Substitutions in a nanobody against a bacterial DUF5659 domain-containing protein

The starting design was a 119-residue nanobody (VHH) modelled against a bacterial DUF5659 domain-containing protein, where it covered a largely helical surface and neighbouring strand and loop residues.

Target sequence: MTTEYSTKDLGEAGALIVKKQKLIRMDWEGKICWFVFENKEECEKLSSDFFFGELQVNAREFYEAMTHLKHKIFSYERTE

Starting nanobody: QVQLQESGGGLVQAGGSLRLSCAASGFTVSRNDIGWYRQAPGKEREFVAAILSNGITIYADSVKGRFTISRDNAKNTVYLQMNSLKPEDTAVYYCAALLSLSGSNEFYWGQGTQVTVSS

Predicted starting complex, target first:
């Protein structure tokens, strides 16, 4: 439990994907999707770099990660 | 306020065609991701198609090649052209939107429109 990192920010989640962090599930809080990653300490470091503008990523890889995450959101099976 | 209004549903014979419309208000369809889902009685709501803000289209395998999603930015409307309809396409079709709001993405649903495909 304490080893998981969660974010609702699509840009941050895309950056974590490019930096090879493992997305393990999506949790829904009403209308909002939370992306849950393993390795909380590494994700926190990358998240800090991302929000302070210090994280460098390949632009095409980031674009593809963002598109992939949106595809996962739309393809997620909902029972409601 | 955010609203999605579906229209264009109805009764159609197998092999026929139908075009669904999703008129959006409270946001701009060209800057957001819009999709279609469907739900038959007693079944899960399933993904059908989406058009992302960057223009990429996504289709469920079950409709690929038969359905086409598109948008008309001037009318703020998204369309689902459904061709070669089968009885198993019978469902309530829902428009859905993924909106970026202040640092998070929120998923909104329309009220649905019934599509019935008779053999």
């Amino acid at each position: 439990m304490t080893t998981e990192y969660s974010t609702k920010d699509l840009g941050e989640a895309g950056a974590l994907i490019v930096k090879k962090q493992k997305l393990i599930r999506m949790d829904w809080e009403g209308k909002i999707c939370w992306f849950v990653f393993e390795n909380k300490e590494e994700c926190e470091k990358l998240s800090s770099d991302f929000f302070f503008g210090e994280l460098q990523v390949n632009a095409r890889e980031f674009y593809e990660a963002m598109t992939h995450l949106k595809h996962k959101i739309f393809s997620y099976e909902r029972t409601e | 306020q955010v609203q999605l209004q579906e229209s264009g549903g109805g009764l159609v014979q197998a092999g026929g065609s139908l075009r669904l419309s999703c008129a959006a208000s409270g946001f701009t369809v060209s800057r957001n991701d819009i999709g279609w889902y469907r739900q038959a009685p007693g079944k899960e709501r399933e993904f059908v198609a989406a058009i992302l803000s960057n223009g990429i289209t996504i289709y469920a395998d079950s409709v690929k090649g038969r359905f086409t999603i598109s948008r008309d930015n001037a009318k703020n409307t998204v369309y689902l052209q459904m061709n070669s309809l089968k009885p198993e396409d019978t469902a309530v079709y829902y428009c859905a939107a993924l909106l970026s709001l202040s640092g998070s993405n929120e998923f909104y649903w329309g009220q649905g429109t019934q599509v019935t495909v008779s053999s």

Numbering is sequential along each chain and follows no antibody scheme; residues are the binder's unless marked as the target's. D33, Y37, F47, A50, L52, L98 and F107 surrounded target F74, and D33 formed a salt bridge with target K70. CDR2 also met target Y63, T67 and H71, while CDR3 extended to target K8, L10, K31 and I32. All structures and outcomes were computed rather than measured, so each binding effect should be read as a prediction.

Mutant 1. R31->T/L98->A/L99->R replaced two residues without steady target contacts and shortened L98, which lay against target I73 and F74. In complex with the target, the variant was predicted to be affinity-reducing. It could not be placed reliably. Lost hydrophobic contact at position 98 is a plausible cause, although no substitution was isolated.

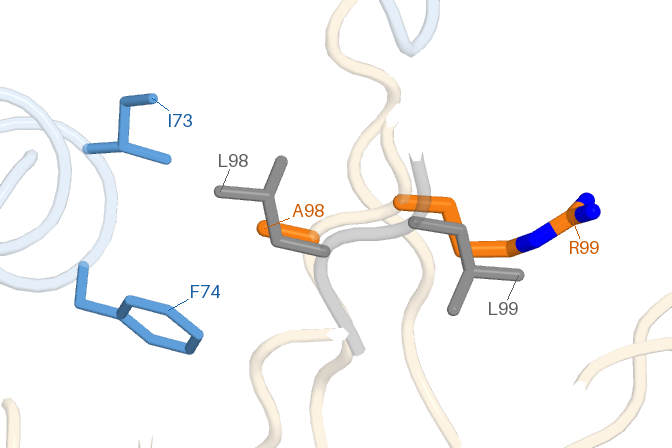
L98->A and L99->R are shown with target I73 and F74, with old side chains gray, new ones orange and target residues blue. Dashes in these pictures mark polar contacts in a single prediction; only those that persist from model to model count as bonds in the text.

Mutant 2. I56->V trimmed a CDR2 side chain that rested on target T67. Engagement was predicted to be roughly preserved. Valine only grazed target Y63 and T67, suggesting that close contact here mattered little. The substitution was not retained.

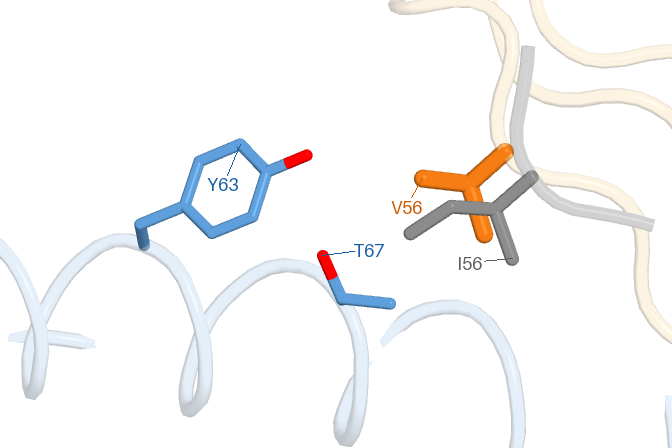
I56->V is shown with target Y63 and T67.

Mutant 3. A50->R/S53->Y/L98->I altered A50 and L98, both against target F74, and S53, which brushed target K70. The computed verdict was a severely impaired binder, with no dependable binding mode. Arginine may have crowded the hydrophobic site around target F74, but the three effects could not be separated.

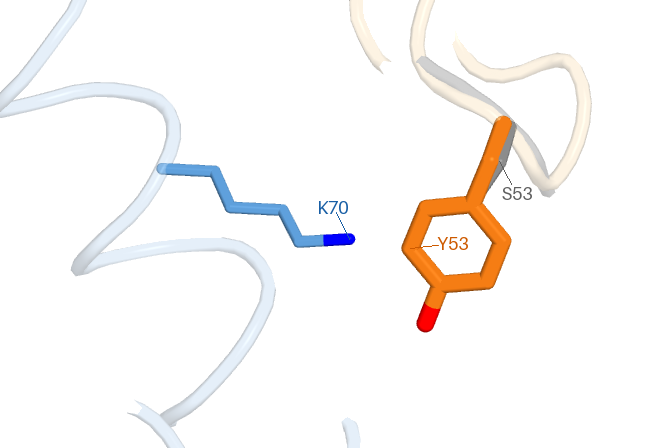
S53->Y is shown with target K70, with the variant superimposed on the earlier design's pose.

Mutant 4. Y108->L removed the CDR3 aromatic ring lying against target K31. The prediction was annotated as affinity-reducing. The complex was too uncertain to explain this through contacts, though leucine offers neither a ring nor a polar group to a lysine.

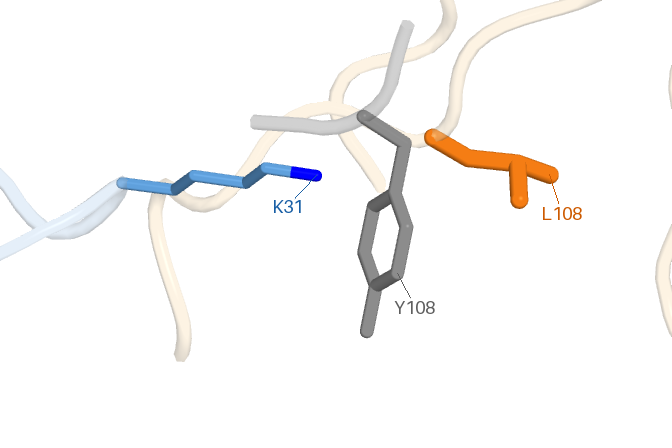
Y108->L is shown with target K31.

Mutant 5. L52->S put a small polar residue where CDR2 contacted target K70 and F74. The modelled change was strongly affinity-reducing, and no reliable arrangement emerged. Serine probably could not replace leucine's cover over the target's phenyl ring and lysine stem.

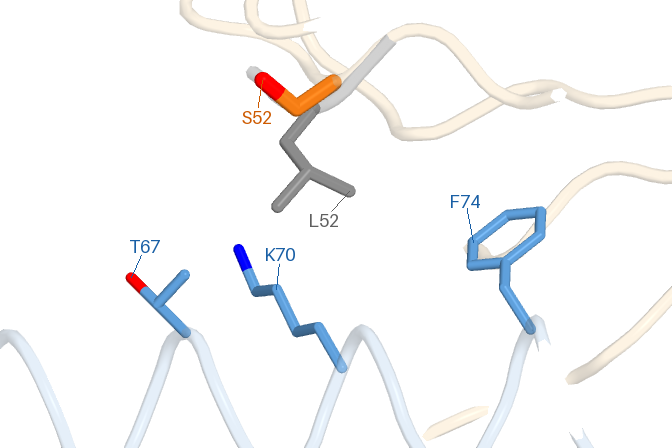
L52->S is shown with target T67, K70 and F74.

Mutant 6. L52->N exchanged the same leucine, beside target K70 and F74, for an amide of similar size. With it, engagement was expected to be greatly impaired. Placement was again uncertain. Together with serine, this suggested that the position needed hydrophobic character as well as volume.

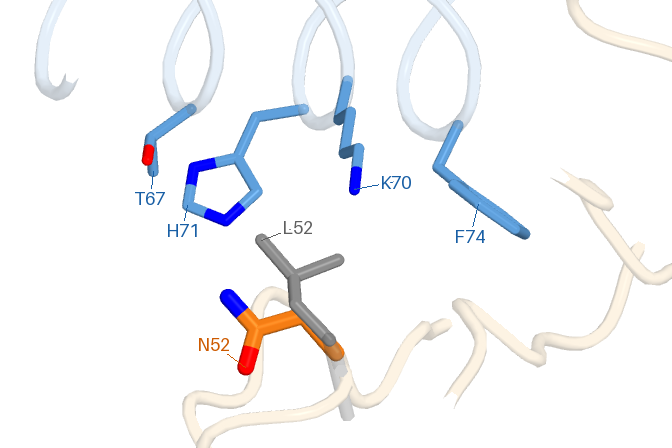
L52->N is shown with target T67, K70, H71 and F74.

Mutant 7. Y108->D replaced the tyrosine against target K31 with an acid. The predicted verdict was an approximately equivalent binder. Aspartate kept that contact and added a salt bridge; E106 also reached the lysine, while I56 lost contact with target T67. Charge pairing may have compensated for the ring as leucine could not. The start remained the best design so far.

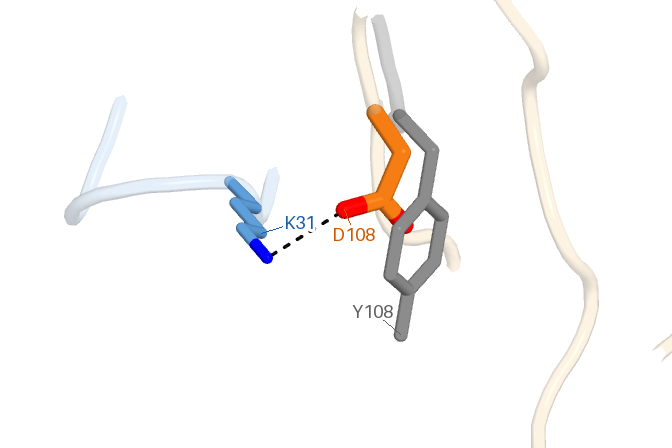
Y108->D is shown with target K31.

Mutant 8. N54->D/S102->P/F107->M spanned CDR2 and CDR3. N54 had hydrogen-bonded to target Y63, S102 had no steady partner, and F107 had contacted target I73, F74 and R78 while pairing with the backbone of target K31. The combination was annotated as affinity-enhancing in the model and became the best design so far. Both hydrogen bonds persisted, M107 met target W28 and F74, and P102 skimmed target D9, which gained a hydrogen bond from the G103 backbone. Y37 and F47 reached target Y76 and S75, respectively, and E44 no longer sat near the like-charged target E77, although I56 and W109 lost contacts. Proline may have organized the loop, but this mutant alone could not assign credit.

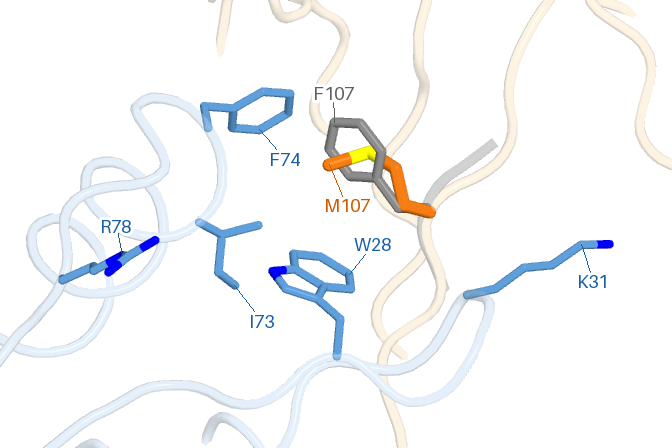
F107->M is shown with target W28, K31, I73, F74 and R78.

Mutant 9. D33->Y/I34->L/N105->D altered the salt-bridge partner of target K70, a marginal neighbour of target F74, and an amide hydrogen-bonded to the backbone of target K8 and C33. The change was computed to be strongly affinity-reducing, without a trustworthy complex. Tyrosine cannot form the salt bridge, and aspartate lacks the amide's hydrogen-bond donor, so either loss might have contributed.

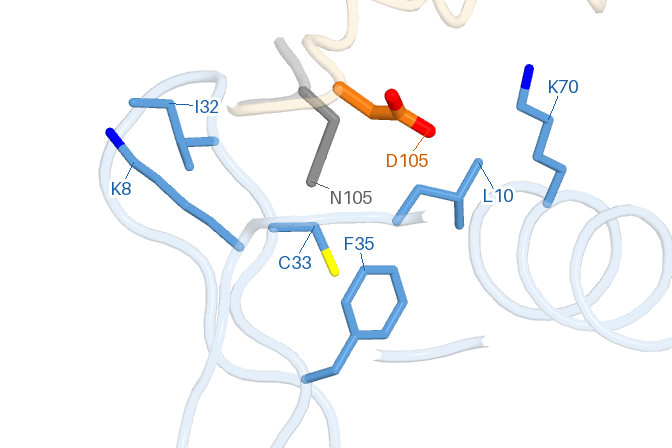
N105->D is shown with target K8, L10, I32, C33, F35 and K70.

Mutant 10. G103->Y added a ring to the glycine whose backbone bonded to target D9. Engagement was predicted to be impaired. Tyrosine lost that bond and only brushed target K8 and D9, while E44 again approached target E77. The ring probably disturbed the loop without supplying useful contact in return.

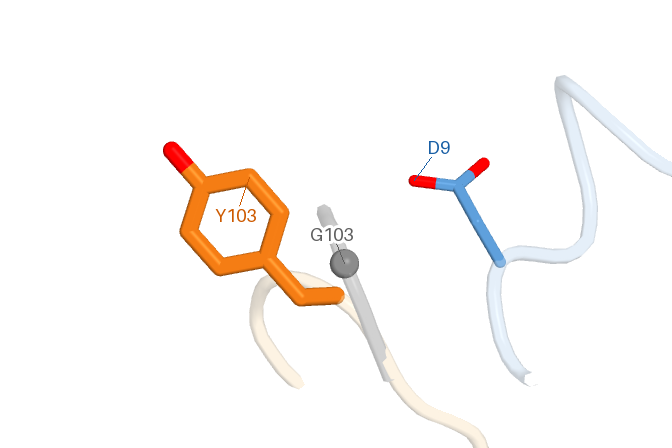
G103->Y is shown with target D9.

Mutant 11. P102->S reverted the proline that lightly touched target D9. The modelled verdict was an impaired binder. Serine had no steady contact, and the hydrogen bond from G103 to target D9 disappeared. This isolated a benefit of proline, which likely acted by restricting the CDR3 backbone.

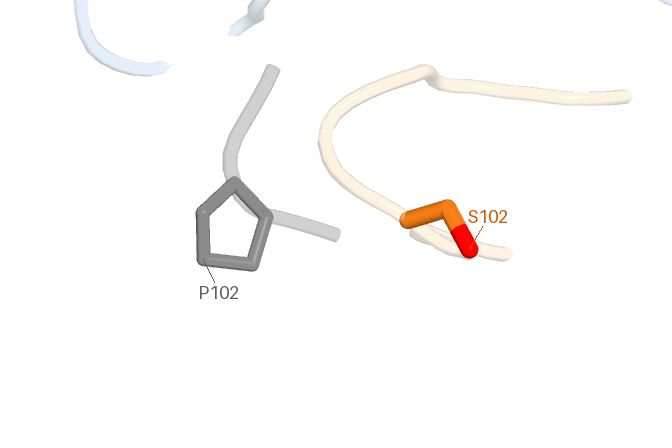
P102->S is shown with the old binder superimposed on the new pose and no target residue near enough to draw.

Mutant 12. S104->D/E106->G/Y108->R changed S104 against target K8, E106 at the margin of target K31 and I32, and Y108 against target K31. The predicted annotation was strongly affinity-reducing, and the binding mode was unresolved. Arginine may have repelled target K31, and glycine may have loosened the loop, but neither was tested alone.

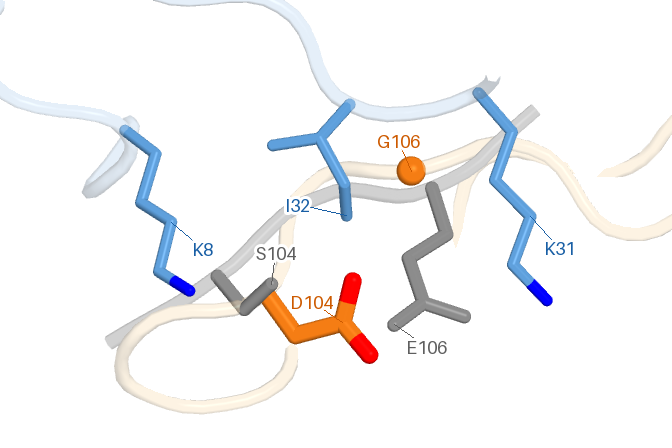
S104->D and E106->G are shown with target K8, K31 and I32.

Mutant 13. L52->W/I58->L/S100->R affected L52 against target K70 and F74, I58 against target H71, and S100, which grazed target L10. In the modelled complex, this was a strongly affinity-reducing change. Tryptophan kept leucine's partners, but L58 had no steady contact, R100 lay near the like-charged target K70, and A50 lost target F74. Repulsion, crowding and lost packing could each have played a part.

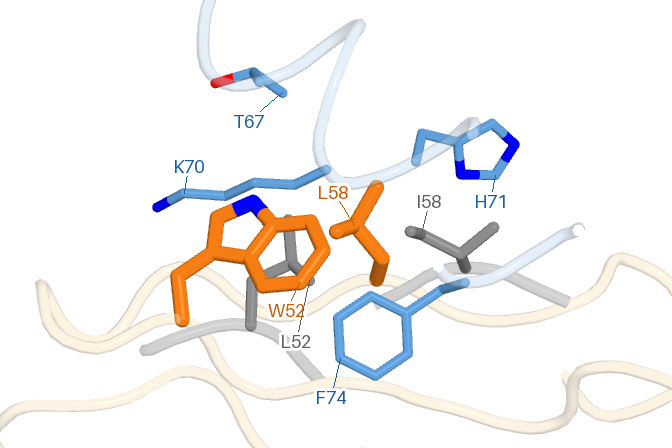
L52->W and I58->L are shown with target T67, K70, H71 and F74.

Mutant 14. M107->D introduced an acid where methionine met target W28 and F74 and paired with the backbone of target K31. Engagement was expected to be severely impaired. The binder could not be positioned with confidence. Burying a carboxylate between aromatic side chains was probably too costly.

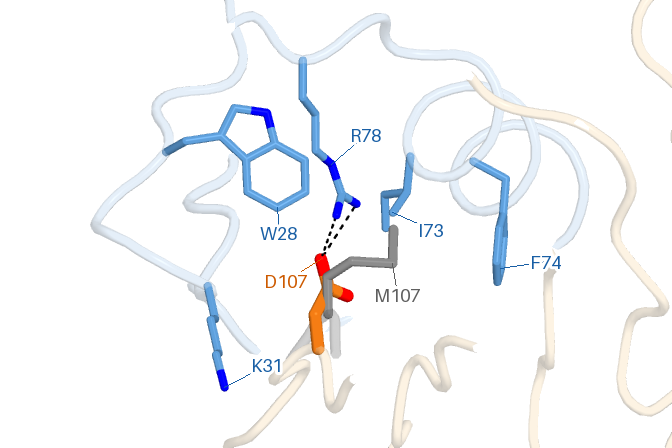
M107->D is shown with target W28, K31, I73, F74 and R78.

Mutant 15. I56->T/L98->I/S100->G reshaped L98, against target I73 and F74, along with I56 and S100, which made only glancing contacts. The computed verdict was a greatly impaired binder, with no reliable placement. Every mutant that altered L98 had fared poorly, hinting that its shape mattered, although each carried other substitutions.

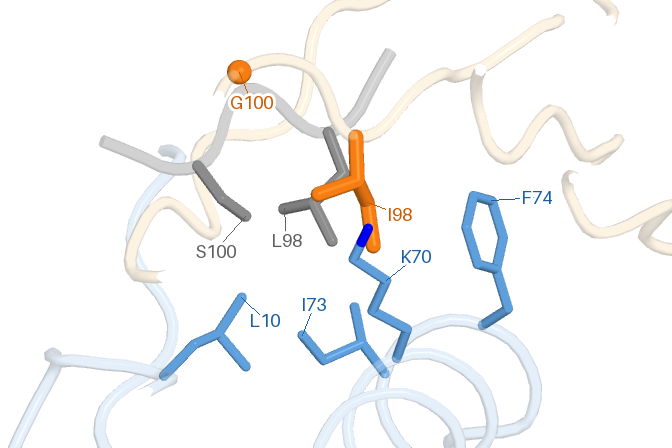
L98->I and S100->G are shown with target L10, K70, I73 and F74.

Mutant 16. E106->Y replaced an acid in slight contact with target K31 and I32. The prediction was annotated as essentially affinity-neutral. Tyrosine settled against target I32, and N105 gained a backbone hydrogen bond with target K8, but these additions brought no evident advantage. The substitution was not retained.

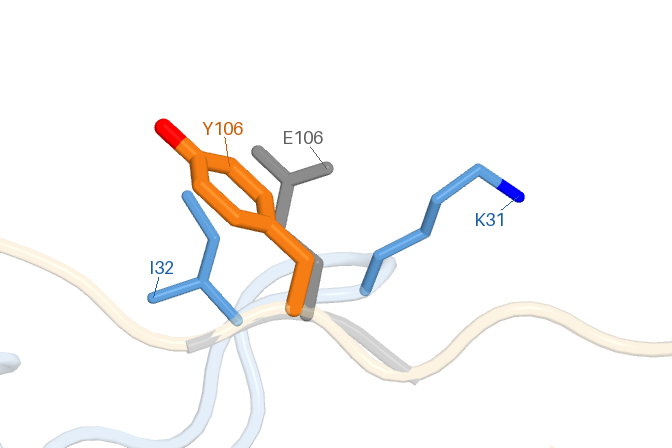
E106->Y is shown with target K31 and I32.

Mutant 17. M107->F returned phenylalanine to the position beside target W28 and F74. The change was predicted to be strongly affinity-enhancing, and the mutant became the best design so far. The ring kept both partners and added target I73, and the backbone bond with target K31 persisted. D54 gained packing against target Y63, and N105 against target L10 and C33, while Y37 lost target Y76 and G103 lost its bond to target D9. A rigid aromatic ring probably filled this hydrophobic site better, suggesting that mutant 8 had advanced despite its methionine.

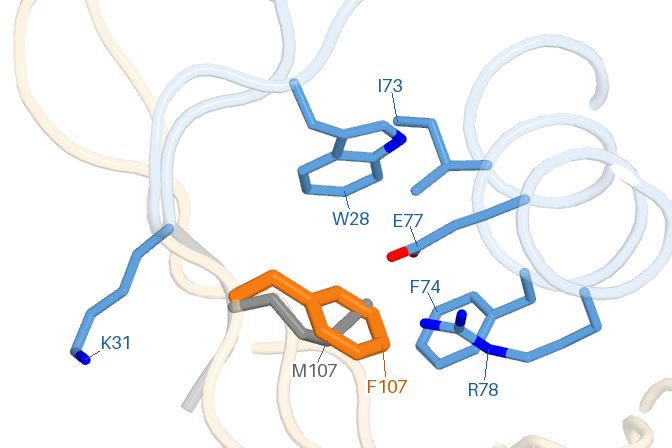
M107->F is shown with target W28, K31, I73, F74, E77 and R78.

Mutant 18. G103->R replaced a glycine that now only skimmed target K8 and D9. Engagement was predicted to be about preserved, and the substitution was not retained. Arginine lay against target D9 and F51, and I56 gained contact with target Y63. Its flexibility and charge may have suited this acidic neighbourhood better than tyrosine did, though this parent also had no G103 hydrogen bond to lose.

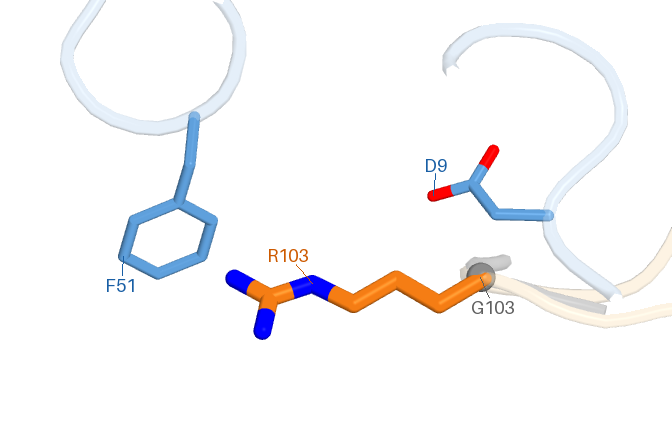
G103->R is shown with target D9 and F51.

The best design overall was mutant 17, which differed from the start by N54->D/S102->P. Its predicted binding was far better than the starting design's, and its interface was modelled with confidence.

Final nanobody: QVQLQESGGGLVQAGGSLRLSCAASGFTVSRNDIGWYRQAPGKEREFVAAILSDGITIYADSVKGRFTISRDNAKNTVYLQMNSLKPEDTAVYYCAALLSLPGSNEFYWGQGTQVTVSS

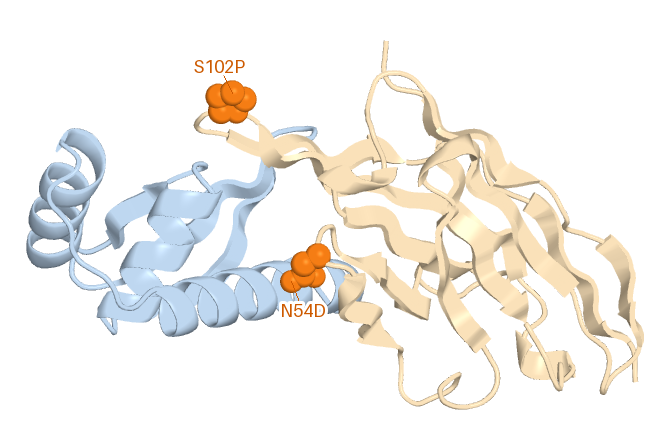
The whole final complex is shown with the target pale blue, the binder pale orange and side chains that differ from the start as orange spheres.

The predictions favored a hydrophobic enclosure for target F74, built from Y37, F47, A50, L52, L98 and F107 and bordered by the salt bridge from D33 to target K70. Single substitutions gave the clearest guidance: leucine was preferred to polar residues at 52, phenylalanine to methionine or aspartate at 107, and proline to serine at 102, probably for loop shape. Support for keeping D33, a small A50, I58, L98 and the hydrogen-bonding N105 came only from contacts and combined mutants. D54 kept the hydrogen bond to target Y63, but its own contribution was never isolated.

At the periphery, the models tolerated valine at 56, arginine at 103 and tyrosine at 106, and target K31 accepted either tyrosine or aspartate at binder position 108. They disfavored leucine at 108, tyrosine at 103 and, less certainly, added positive charge near target K31 or K70. Above all, they favored keeping polar or charged side chains out of positions 52 and 107.